# Fitting a nanobody to the helical face of an NTF2 domain

A surface that mixes apolar side chains with exposed charges poses a double problem: a binder must cover the former closely while leaving the latter either paired or in water. Here that surface lay on an NTF2 domain-containing protein from Pentapetalae, where a helix met neighboring strands, and the binder was a nanobody. All structures and binding effects described here came from computation, not experiment.

Target sequence: MDPDAVAKAFVEHYYSTFDANRSGLANLYRESSMMTFEGQKGSQGIVAKLTSLPFQQCKHSITTVDCQPTGPAGGMLVFVSGNLQLVGEQRALKFSQTFHLMSTLQGDVYVLNDIYRLNHA

Starting nanobody: QVQLVESGGGLVQAGGSLRLSCAASGRTDGILAMGWFRQAPGKERDIVAAILNISGDAYYADSVKGRFTISRDNAKNTVYLQMNSLKPEDTAVYYCNAVSLYSILRPGAGSWGQGTQVTVSS

Structure prediction before any mutation:
């Protein structure tokens, strides 16, 4: 599978899970993972933070997915842009998100670094 | 964890058509994408086509665009490769591949089928 298709498959999975039941993202984060959400950094309880956001029903619509392999460790940098539609809101918000994906020795993928930005801040 | 079984290969004249099938069983709920690869004698295994599990978006190698179509059954356990306008250069063993979350960063990894021979005579 070429790298672009791999990145798109990951992105499709991530946001479908996020929008449907974001607690299902738990297996993508490790204790070493760090997320910055709208400028707030955290490494503990990332999925709990996502489930506590003030919008439970939403839909991400993806516009672009770019990827680059990172360093000798075999990771992948993935940049996503698109729109976030919140239920009950008239306008979609523009968002971007950057993932640094890594593999464990067993081959499981996880998100080491995660930066999420709505384009209003 | 996922078993893949290819079928539909055979001998066909140049310009002809074949339809390959790949049935997935086992732990199919973890599959993110499925695809077809081919390997001609003495060559590396090359990607032919891939299809994303949720959207159904398809991707093709340049050498097969417009001639081959990948599709997915509504039940999501079987993918097909419709091969039209076949050329002798398409002769290869065709392998089905399924990529899951645990194999996604290693594009040669994942579950593979046994392969099905396609031979295109001139």
């Amino acid at each position: 599978m070429d790298p672009d298709a791999v990145a798109k498959a990951f992105v499709e999975h991530y946001y479908s899970t996020f929008d449907a039941n974001r607690s299902g993202l738990a297996n993508l984060y490790r204790e070493s993972s760090m997320m910055t959400f709208e400028g707030q950094k955290g490494s503990q309880g990332i999925v709990a933070k996502l489930t506590s956001l003030p919008f439970q029903q939403c839909k991400h619509s993806i516009t672009t997915v770019d990827c680059q392999p990172t360093g000798p460790a075999g990771g992948m940098l993935v940049f996503v842009s698109g729109n976030l539609q919140l239920v009950g809101e008239q306008r979609a918000l523009k968002f971007s998100q950057t993932f640094h994906l890594m593999s464990t020795l067993q081959g499981d993928v996880y998100v080491l670094n995660d930066i999420y930005r709505l384009n209003h801040a | 964890q996922v078993q893949l079984v290819e079928s539909g290969g055979g001998l066909v004249q140049a310009g002809g058509s074949l339809r390959l099938s790949c049935a997935a069983s086992g732990r199919t709920d973890g599959i993110l994408a499925m695809g077809w690869f081919r390997q001609a004698p003495g060559k590396e295994r090359d990607i032919v086509a891939a299809i994303l599990n949720i959207s159904g978006d398809a991707y093709y190698a340049d050498s097969v665009k417009g001639r081959f179509t990948i599709s997915r059954d509504n039940a999501k356990n079987t993918v097909y490769l419709q091969m039209n306008s076949l050329k002798p250069e398409d002769t290869a063993v065709y392998y089905c591949n399924a990529v899951s979350l645990y194999s996604i960063l290693r594009p040669g990894a994942g579950s593979w089928g046994q392969g099905t021979q396609v031979t295109v005579s001139s």

Numbering ran sequentially along each chain, without an antibody scheme. At the start, the nanobody's CDR1 and CDR2 loops lay along the target's first helix, near Lys8, Glu12 and His13, while CDR3 covered apolar residues of the helix and strands. Each variant was made from, and compared with, the incumbent, the best design up to that point.

## Leucine 32 to glutamine and isoleucine 54 to lysine

The binder's Leu32, in CDR1, rested against target His13, while Ile54, in CDR2, touched target Glu12 and hydrogen-bonded to it through the backbone. The variant ranked worse and was dropped. It could not be placed reliably on the target, so neither substitution could be singled out.

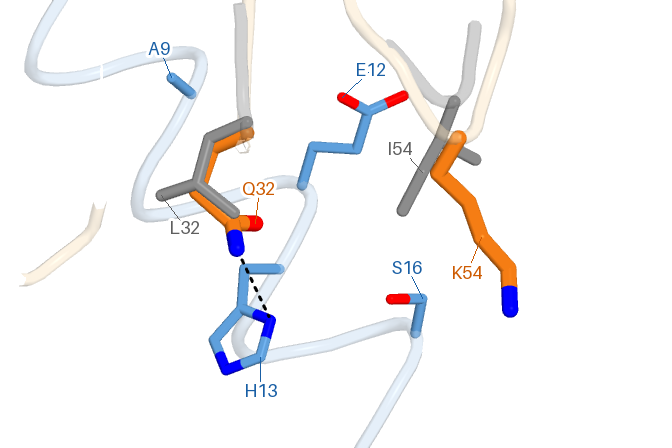
Leucine 32 to glutamine and isoleucine 54 to lysine, with old side chains in gray, new ones in orange, and target Ala9, Glu12, His13 and Ser16 in blue. These views use one predicted model apiece and draw its polar contacts as dashes; the text goes by what most predictions agree on, which may be fewer bonds.

## Leucine 32 to methionine

This substitution changed only the binder leucine beside target His13. The predicted effect was negative, and the starting design stayed. Again the binding mode was uncertain. Methionine is apolar but unbranched and more flexible, which suggested that hydrophobicity alone was not enough here.

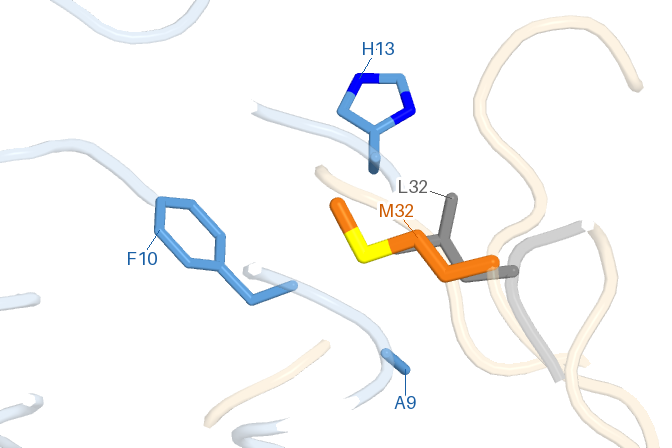
Leucine 32 to methionine, near target Ala9, Phe10 and His13.

## Isoleucine 104 to leucine

In CDR3, Ile104 lay against target Val6, Ala9, Phe10 and Val109. Its isomer was predicted to improve binding, and the variant became the incumbent. Leu104 kept only Val6 and Phe10. Elsewhere, binder Arg106 reached target Gly107, and binder Leu101 lost its packing with target Val109. Since the new side chain touched less, the benefit may have come from a more comfortable shape, with the branch farther from the backbone.

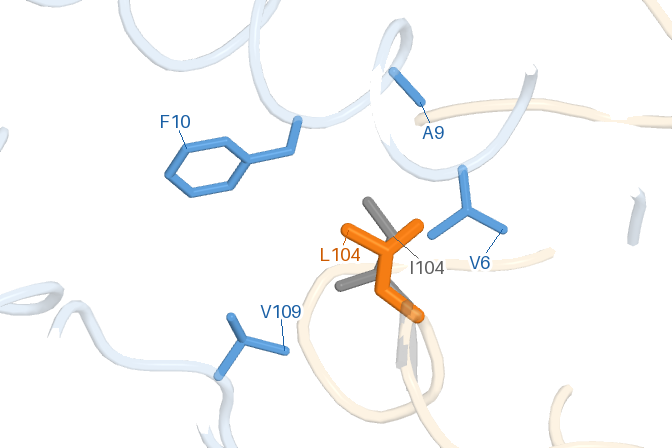
Isoleucine 104 to leucine, among target Val6, Ala9, Phe10 and Val109.

## Aspartate 57 to glutamate and tyrosine 102 to lysine

The binder's Asp57, in CDR2, had no lasting contact, and Tyr102, in CDR3, only grazed target Gly107 and Asp108. This variant was far superior by the score, and both substitutions were carried forward.

Glu57 formed a salt bridge with target Lys8, probably because an extra methylene brought its carboxylate within reach. Lys102 still only grazed the same residues, although its charge may have suited Asp108, and binder Leu101 lost a backbone hydrogen bond to target Val109. The new bridge was a plausible contributor, but the two substitutions were not separated.

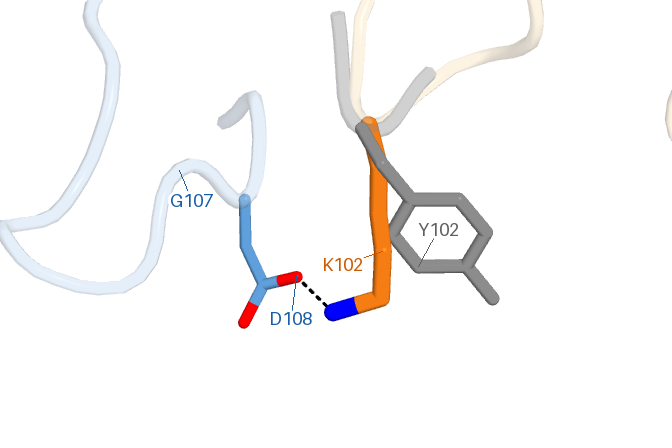
Tyrosine 102 to lysine, beside target Gly107 and Asp108.

## Serine 55 to tyrosine and arginine 106 to histidine

Ser55 of CDR2 hydrogen-bonded to target Glu12 through both backbone and side chain, while Arg106 of CDR3 brushed target Gln106 and Gly107. The pair was predicted to impair binding and was discarded. Tyr55 leaned on Glu12 without either bond, and His106 just reached target Ser103. Depriving a carboxylate of its hydrogen-bond donors was a likely cost, though the histidine may also have mattered.

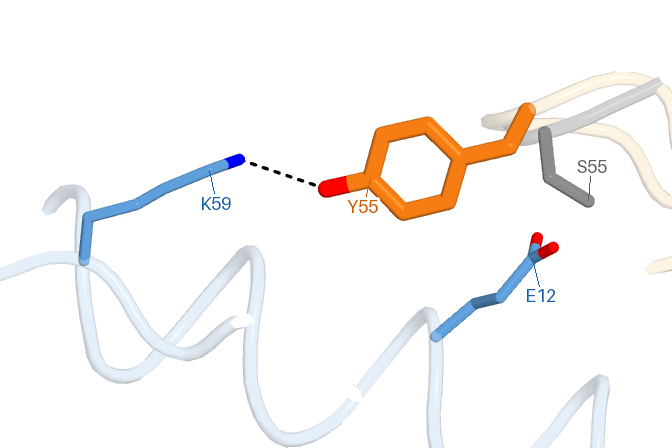
Serine 55 to tyrosine, with target Glu12 and Lys59.

## Arginine 106 to glutamine

The binder's Arg106, in glancing contact with target Gln106 and Gly107, was next replaced alone. The predicted effect was neutral, and arginine stayed. The glutamine only skimmed Gly107, suggesting that a positive charge at this rim contributed little.

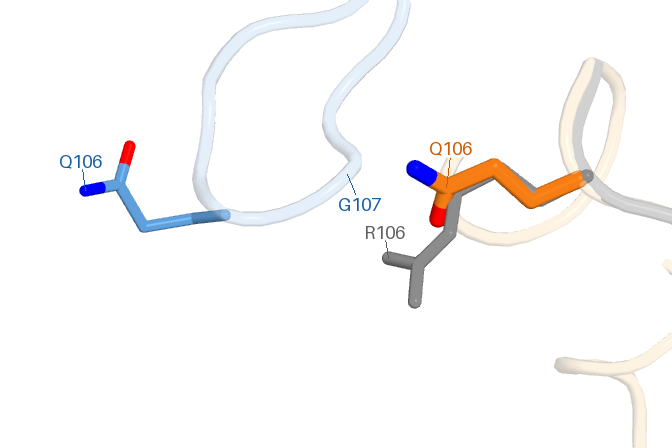
Arginine 106 to glutamine, near target Gln106 and Gly107.

## Serine 55 to histidine and leucine 105 to phenylalanine

Binder Ser55 held target Glu12, and Leu105 of CDR3 sat on the target's strand residues Met76, Leu101, Met102 and Val109. The variant ranked far worse and was set aside. No dependable model of the complex emerged. Histidine may have disrupted the bonds to Glu12, or phenylalanine may have crowded the strands, but neither idea could be checked.

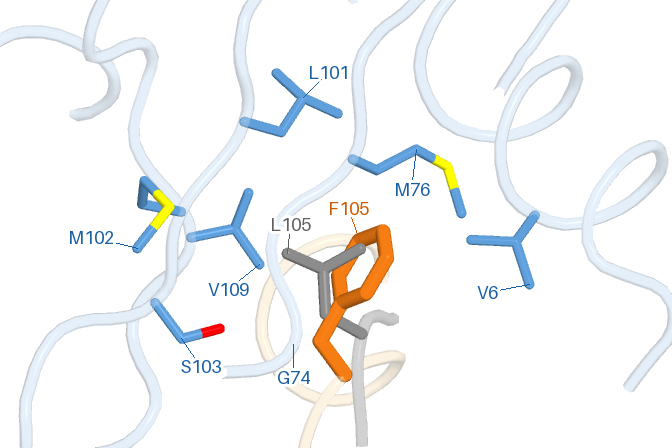
Leucine 105 to phenylalanine, laid onto the earlier design's pose, near target Met76, Leu101, Met102 and Val109.

## Glutamate 57 to aspartate and leucine 104 to phenylalanine

In the incumbent, Glu57 paired with target Lys8, and Leu104 touched target Val6 and Phe10. The variant was inferior by the score, so both residues stayed.

Phe104 additionally reached target Leu101 and Val109, and backbone hydrogen bonds appeared from binder Leu101 to target Val109 and from binder Ser103 to target Gly107. However, the shorter Asp57 lost the salt bridge, and binder Tyr59 left target Ala5. The added contacts apparently did not offset these losses, or the ring carried a cost of its own.

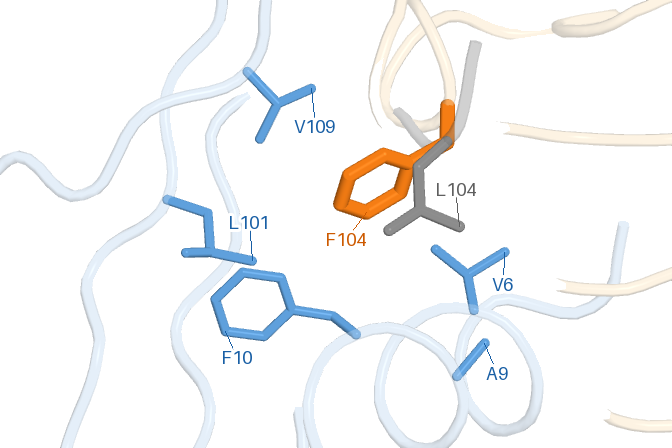
Leucine 104 to phenylalanine, among target Val6, Phe10, Leu101 and Val109.

## Leucine 101 to glutamine

The binder's Leu101, in CDR3, nestled among target His13, Leu28 and Val109. Glutamine was predicted to impair binding and was not kept. It touched target Asn27, Leu28 and Val109, and hydrogen-bonded to Asn27 and the Val109 backbone, but left His13. A polar amide must shed water to enter an interface, and the new bonds probably failed to repay that cost and the lost apolar packing.

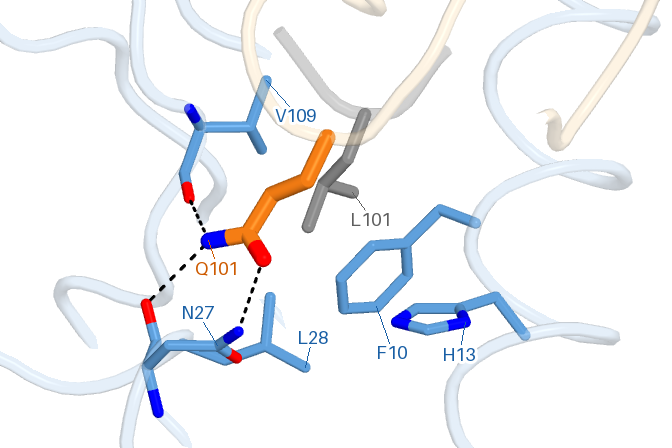
Leucine 101 to glutamine, with target His13, Asn27, Leu28 and Val109.

## Leucine 32 to valine

This substitution shortened the binder side chain resting on target His13. The variant ranked worse, leaving leucine in place. Val32 still met His13, but binder Leu101 lost contact with target Leu28. Together with the methionine result, this suggested that leucine's particular shape mattered, perhaps partly in supporting CDR3.

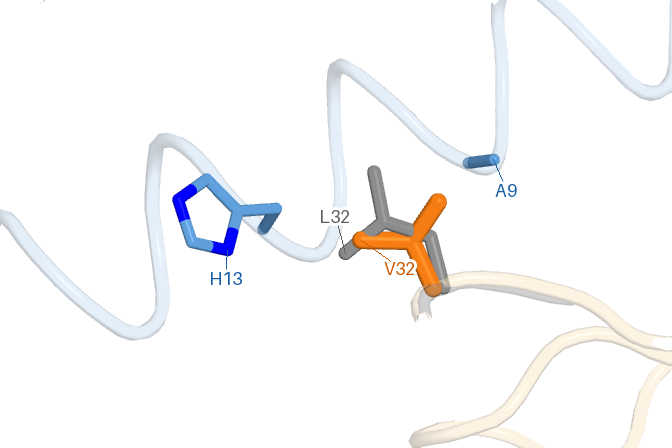
Leucine 32 to valine, beside target Ala9 and His13.

## Glutamate 57 to leucine and leucine 104 to valine

Binder Glu57 supplied the bridge to target Lys8, while Leu104 covered target Val6 and Phe10. Replacing both had a negative predicted effect, and the incumbent stood. The uncharged Leu57 scarcely met Lys8, and Val104 touched target Val6 and Val109 but not Phe10. Either the lost charge pair or the poorer cover of that ring could have been responsible.

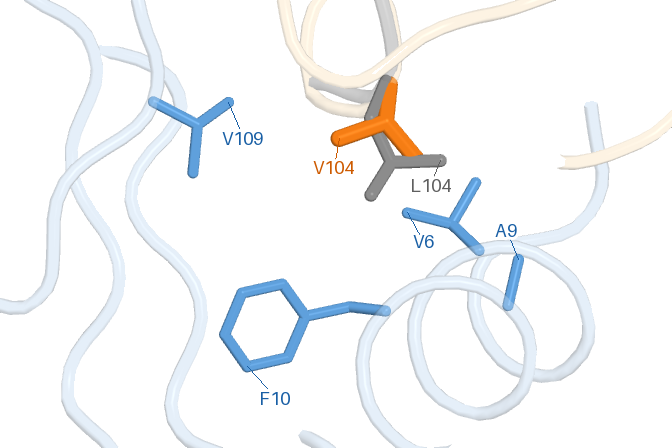
Leucine 104 to valine, among target Val6, Ala9, Phe10 and Val109.

## Leucine 105 to isoleucine

The binder's Leu105 lay across target Met76, Leu101, Met102 and Val109. By the score, isoleucine was inferior, and it was dropped. It kept all those partners and added target Ser103, so the contacts did not explain the result. Branching next to the backbone may have suited the loop less well.

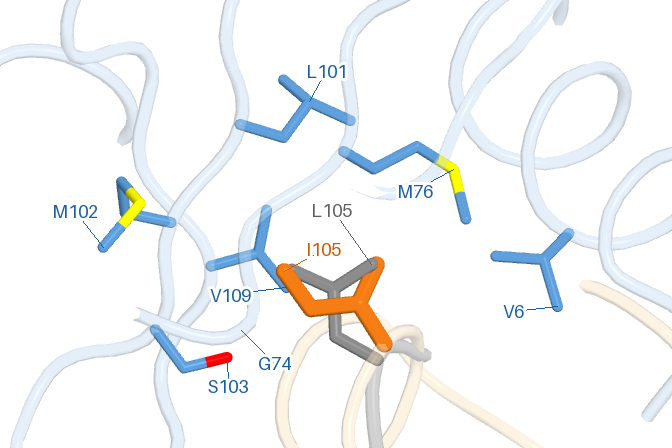
Leucine 105 to isoleucine, with target Met76, Leu101, Met102, Ser103 and Val109.

## Lysine 102 to proline and leucine 105 to alanine

Binder Lys102 lightly touched target Gly107 and Asp108, while Leu105 covered the apolar strand surface. The predicted effect was strongly negative, and neither substitution survived. The variant had no trustworthy placement on the target. Proline restricts the backbone and removes the charge, and alanine removes most of an apolar side chain, so either could have unsettled CDR3.

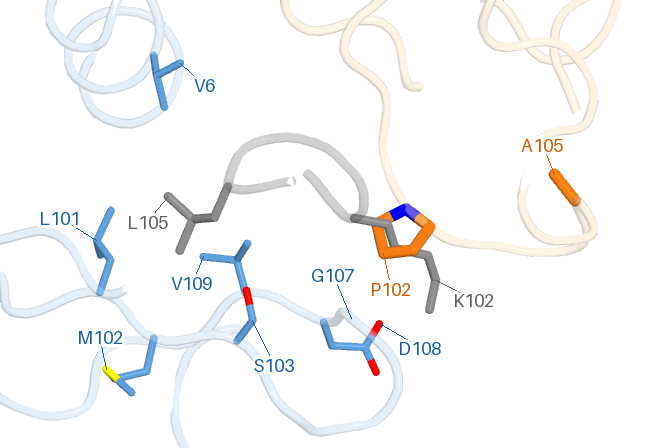
Lysine 102 to proline and leucine 105 to alanine, laid onto the earlier design's pose, near target Leu101, Met102, Gly107, Asp108 and Val109.

## Serine 103 to glycine and alanine 109 to glycine

Neither Ser103 nor Ala109, both in the binder's CDR3, touched the target consistently. The double substitution ranked better and gave the next incumbent. Gly103 made a backbone-to-backbone hydrogen bond with target Gly107, whereas Gly109 still had no steady partner. Glycine permits backbone angles that other residues disfavor, which may have let the loop settle against the target, although each glycine's share remained unknown.

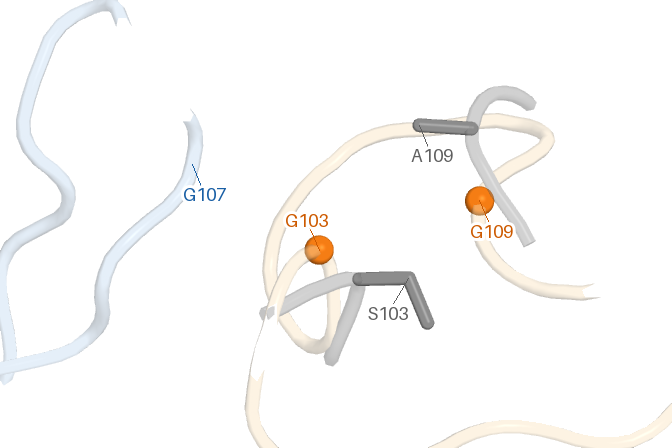
Serine 103 to glycine and alanine 109 to glycine, with target Gly107.

## Arginine 106 to glutamine in the glycine-containing loop

In the altered loop, binder Arg106 skirted target Leu105, Gln106 and Gly107. The glutamine variant ranked about the same and was not adopted. The new residue made faint contacts from target Ser103 through Gly107, and binder Leu105 picked up target Ser103. As before, the position seemed too peripheral for this exchange to matter.

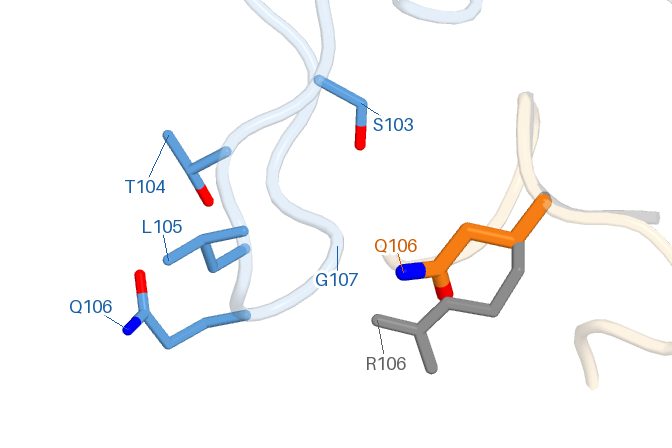
Arginine 106 to glutamine, alongside target Ser103 through Gly107.

## Isoleucine 54 to leucine and valine 99 to leucine

Binder Ile54 met target Glu12 through packing and a backbone hydrogen bond, and Val99 of CDR3 touched target Met1. Predicted binding was essentially unchanged, so the incumbent remained. Leu54 preserved both interactions, and Leu99 added target Val6. Binder Leu104 gained target Val109, while binder Leu101 lost target Phe10. These conservative changes seemed to redistribute packing without improving it.

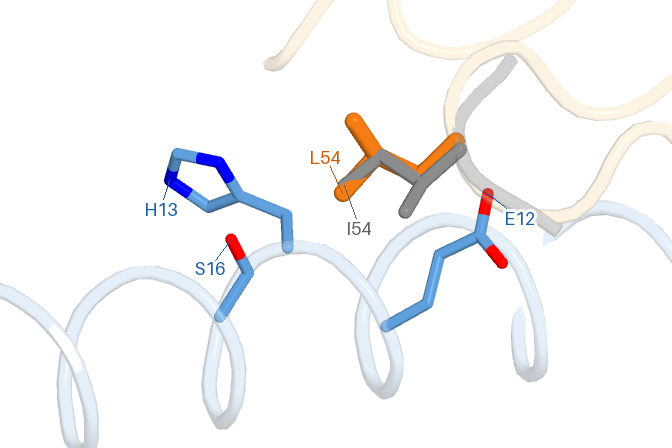
Isoleucine 54 to leucine, near target Glu12, His13 and Ser16.

## Alanine 33 to valine

The small Ala33 of CDR1 touched only target Met1. Valine had a positive predicted effect and was kept. It reached target Ala9 as well as Met1, and contacts shifted around it: binder Leu52, Tyr59 and Leu105 gained target Ala5, Asp4 and Ser103, respectively. Meanwhile, binder Ala50 and Val99 lost target Met1, and binder Leu101 lost target Phe10. The added methyl groups probably filled spare room against the helix and adjusted how the nanobody sat.

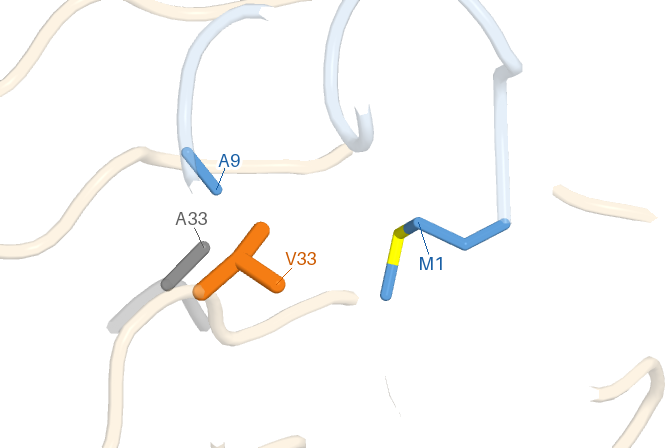
Alanine 33 to valine, beside target Met1 and Ala9.

## The resulting design and what the predictions favored

The Val33 variant was the best overall. It also carried Glu57, Lys102, Gly103, Leu104 and Gly109, ranked far better than the start, and had a confidently predicted interface.

Final nanobody: QVQLVESGGGLVQAGGSLRLSCAASGRTDGILVMGWFRQAPGKERDIVAAILNISGEAYYADSVKGRFTISRDNAKNTVYLQMNSLKPEDTAVYYCNAVSLKGLLRPGGGSWGQGTQVTVSS

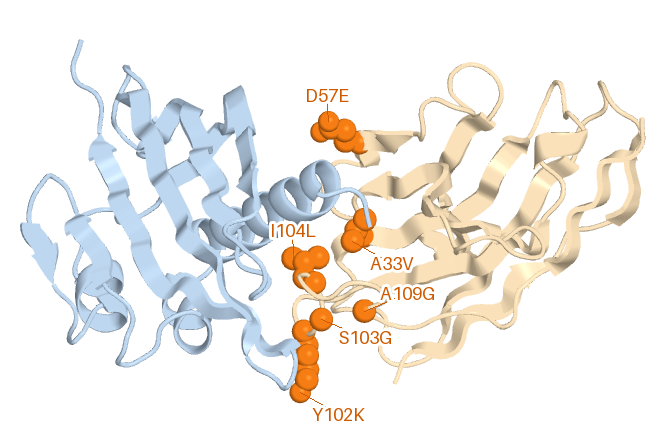
The whole final complex, with the target in pale blue, the binder in pale orange, and side chains that differ from the start as orange spheres.

The predictions favored an aliphatic center of specific shape. Binder leucines served at position 32 against target His13, at 101 against His13 and Val109, at 104 against Val6 and Phe10, and at 105 on the strands. Valine at binder position 33 fitted against target Met1 and Ala9.

Around that center, the favored design gave polar groups matching partners. Binder Ser55 hydrogen-bonded to target Glu12, Glu57 reached target Lys8, and Lys102 formed a salt bridge with target Asp108 in the final model. Binder Gly103, introduced together with Gly109, bonded to the backbone of target Gly107. These preferences were less certain because they came from paired substitutions.

The predictions tolerated glutamine at binder position 106 and leucines at 54 and 99 together. They disfavored replacing the leucines at 32, 101 or 105, as well as every variant that put a ring at 55 or gave up the glutamate at 57. Extra contacts alone were a poor guide to what this site favored; side-chain shape and well-placed polar partners appeared to matter more.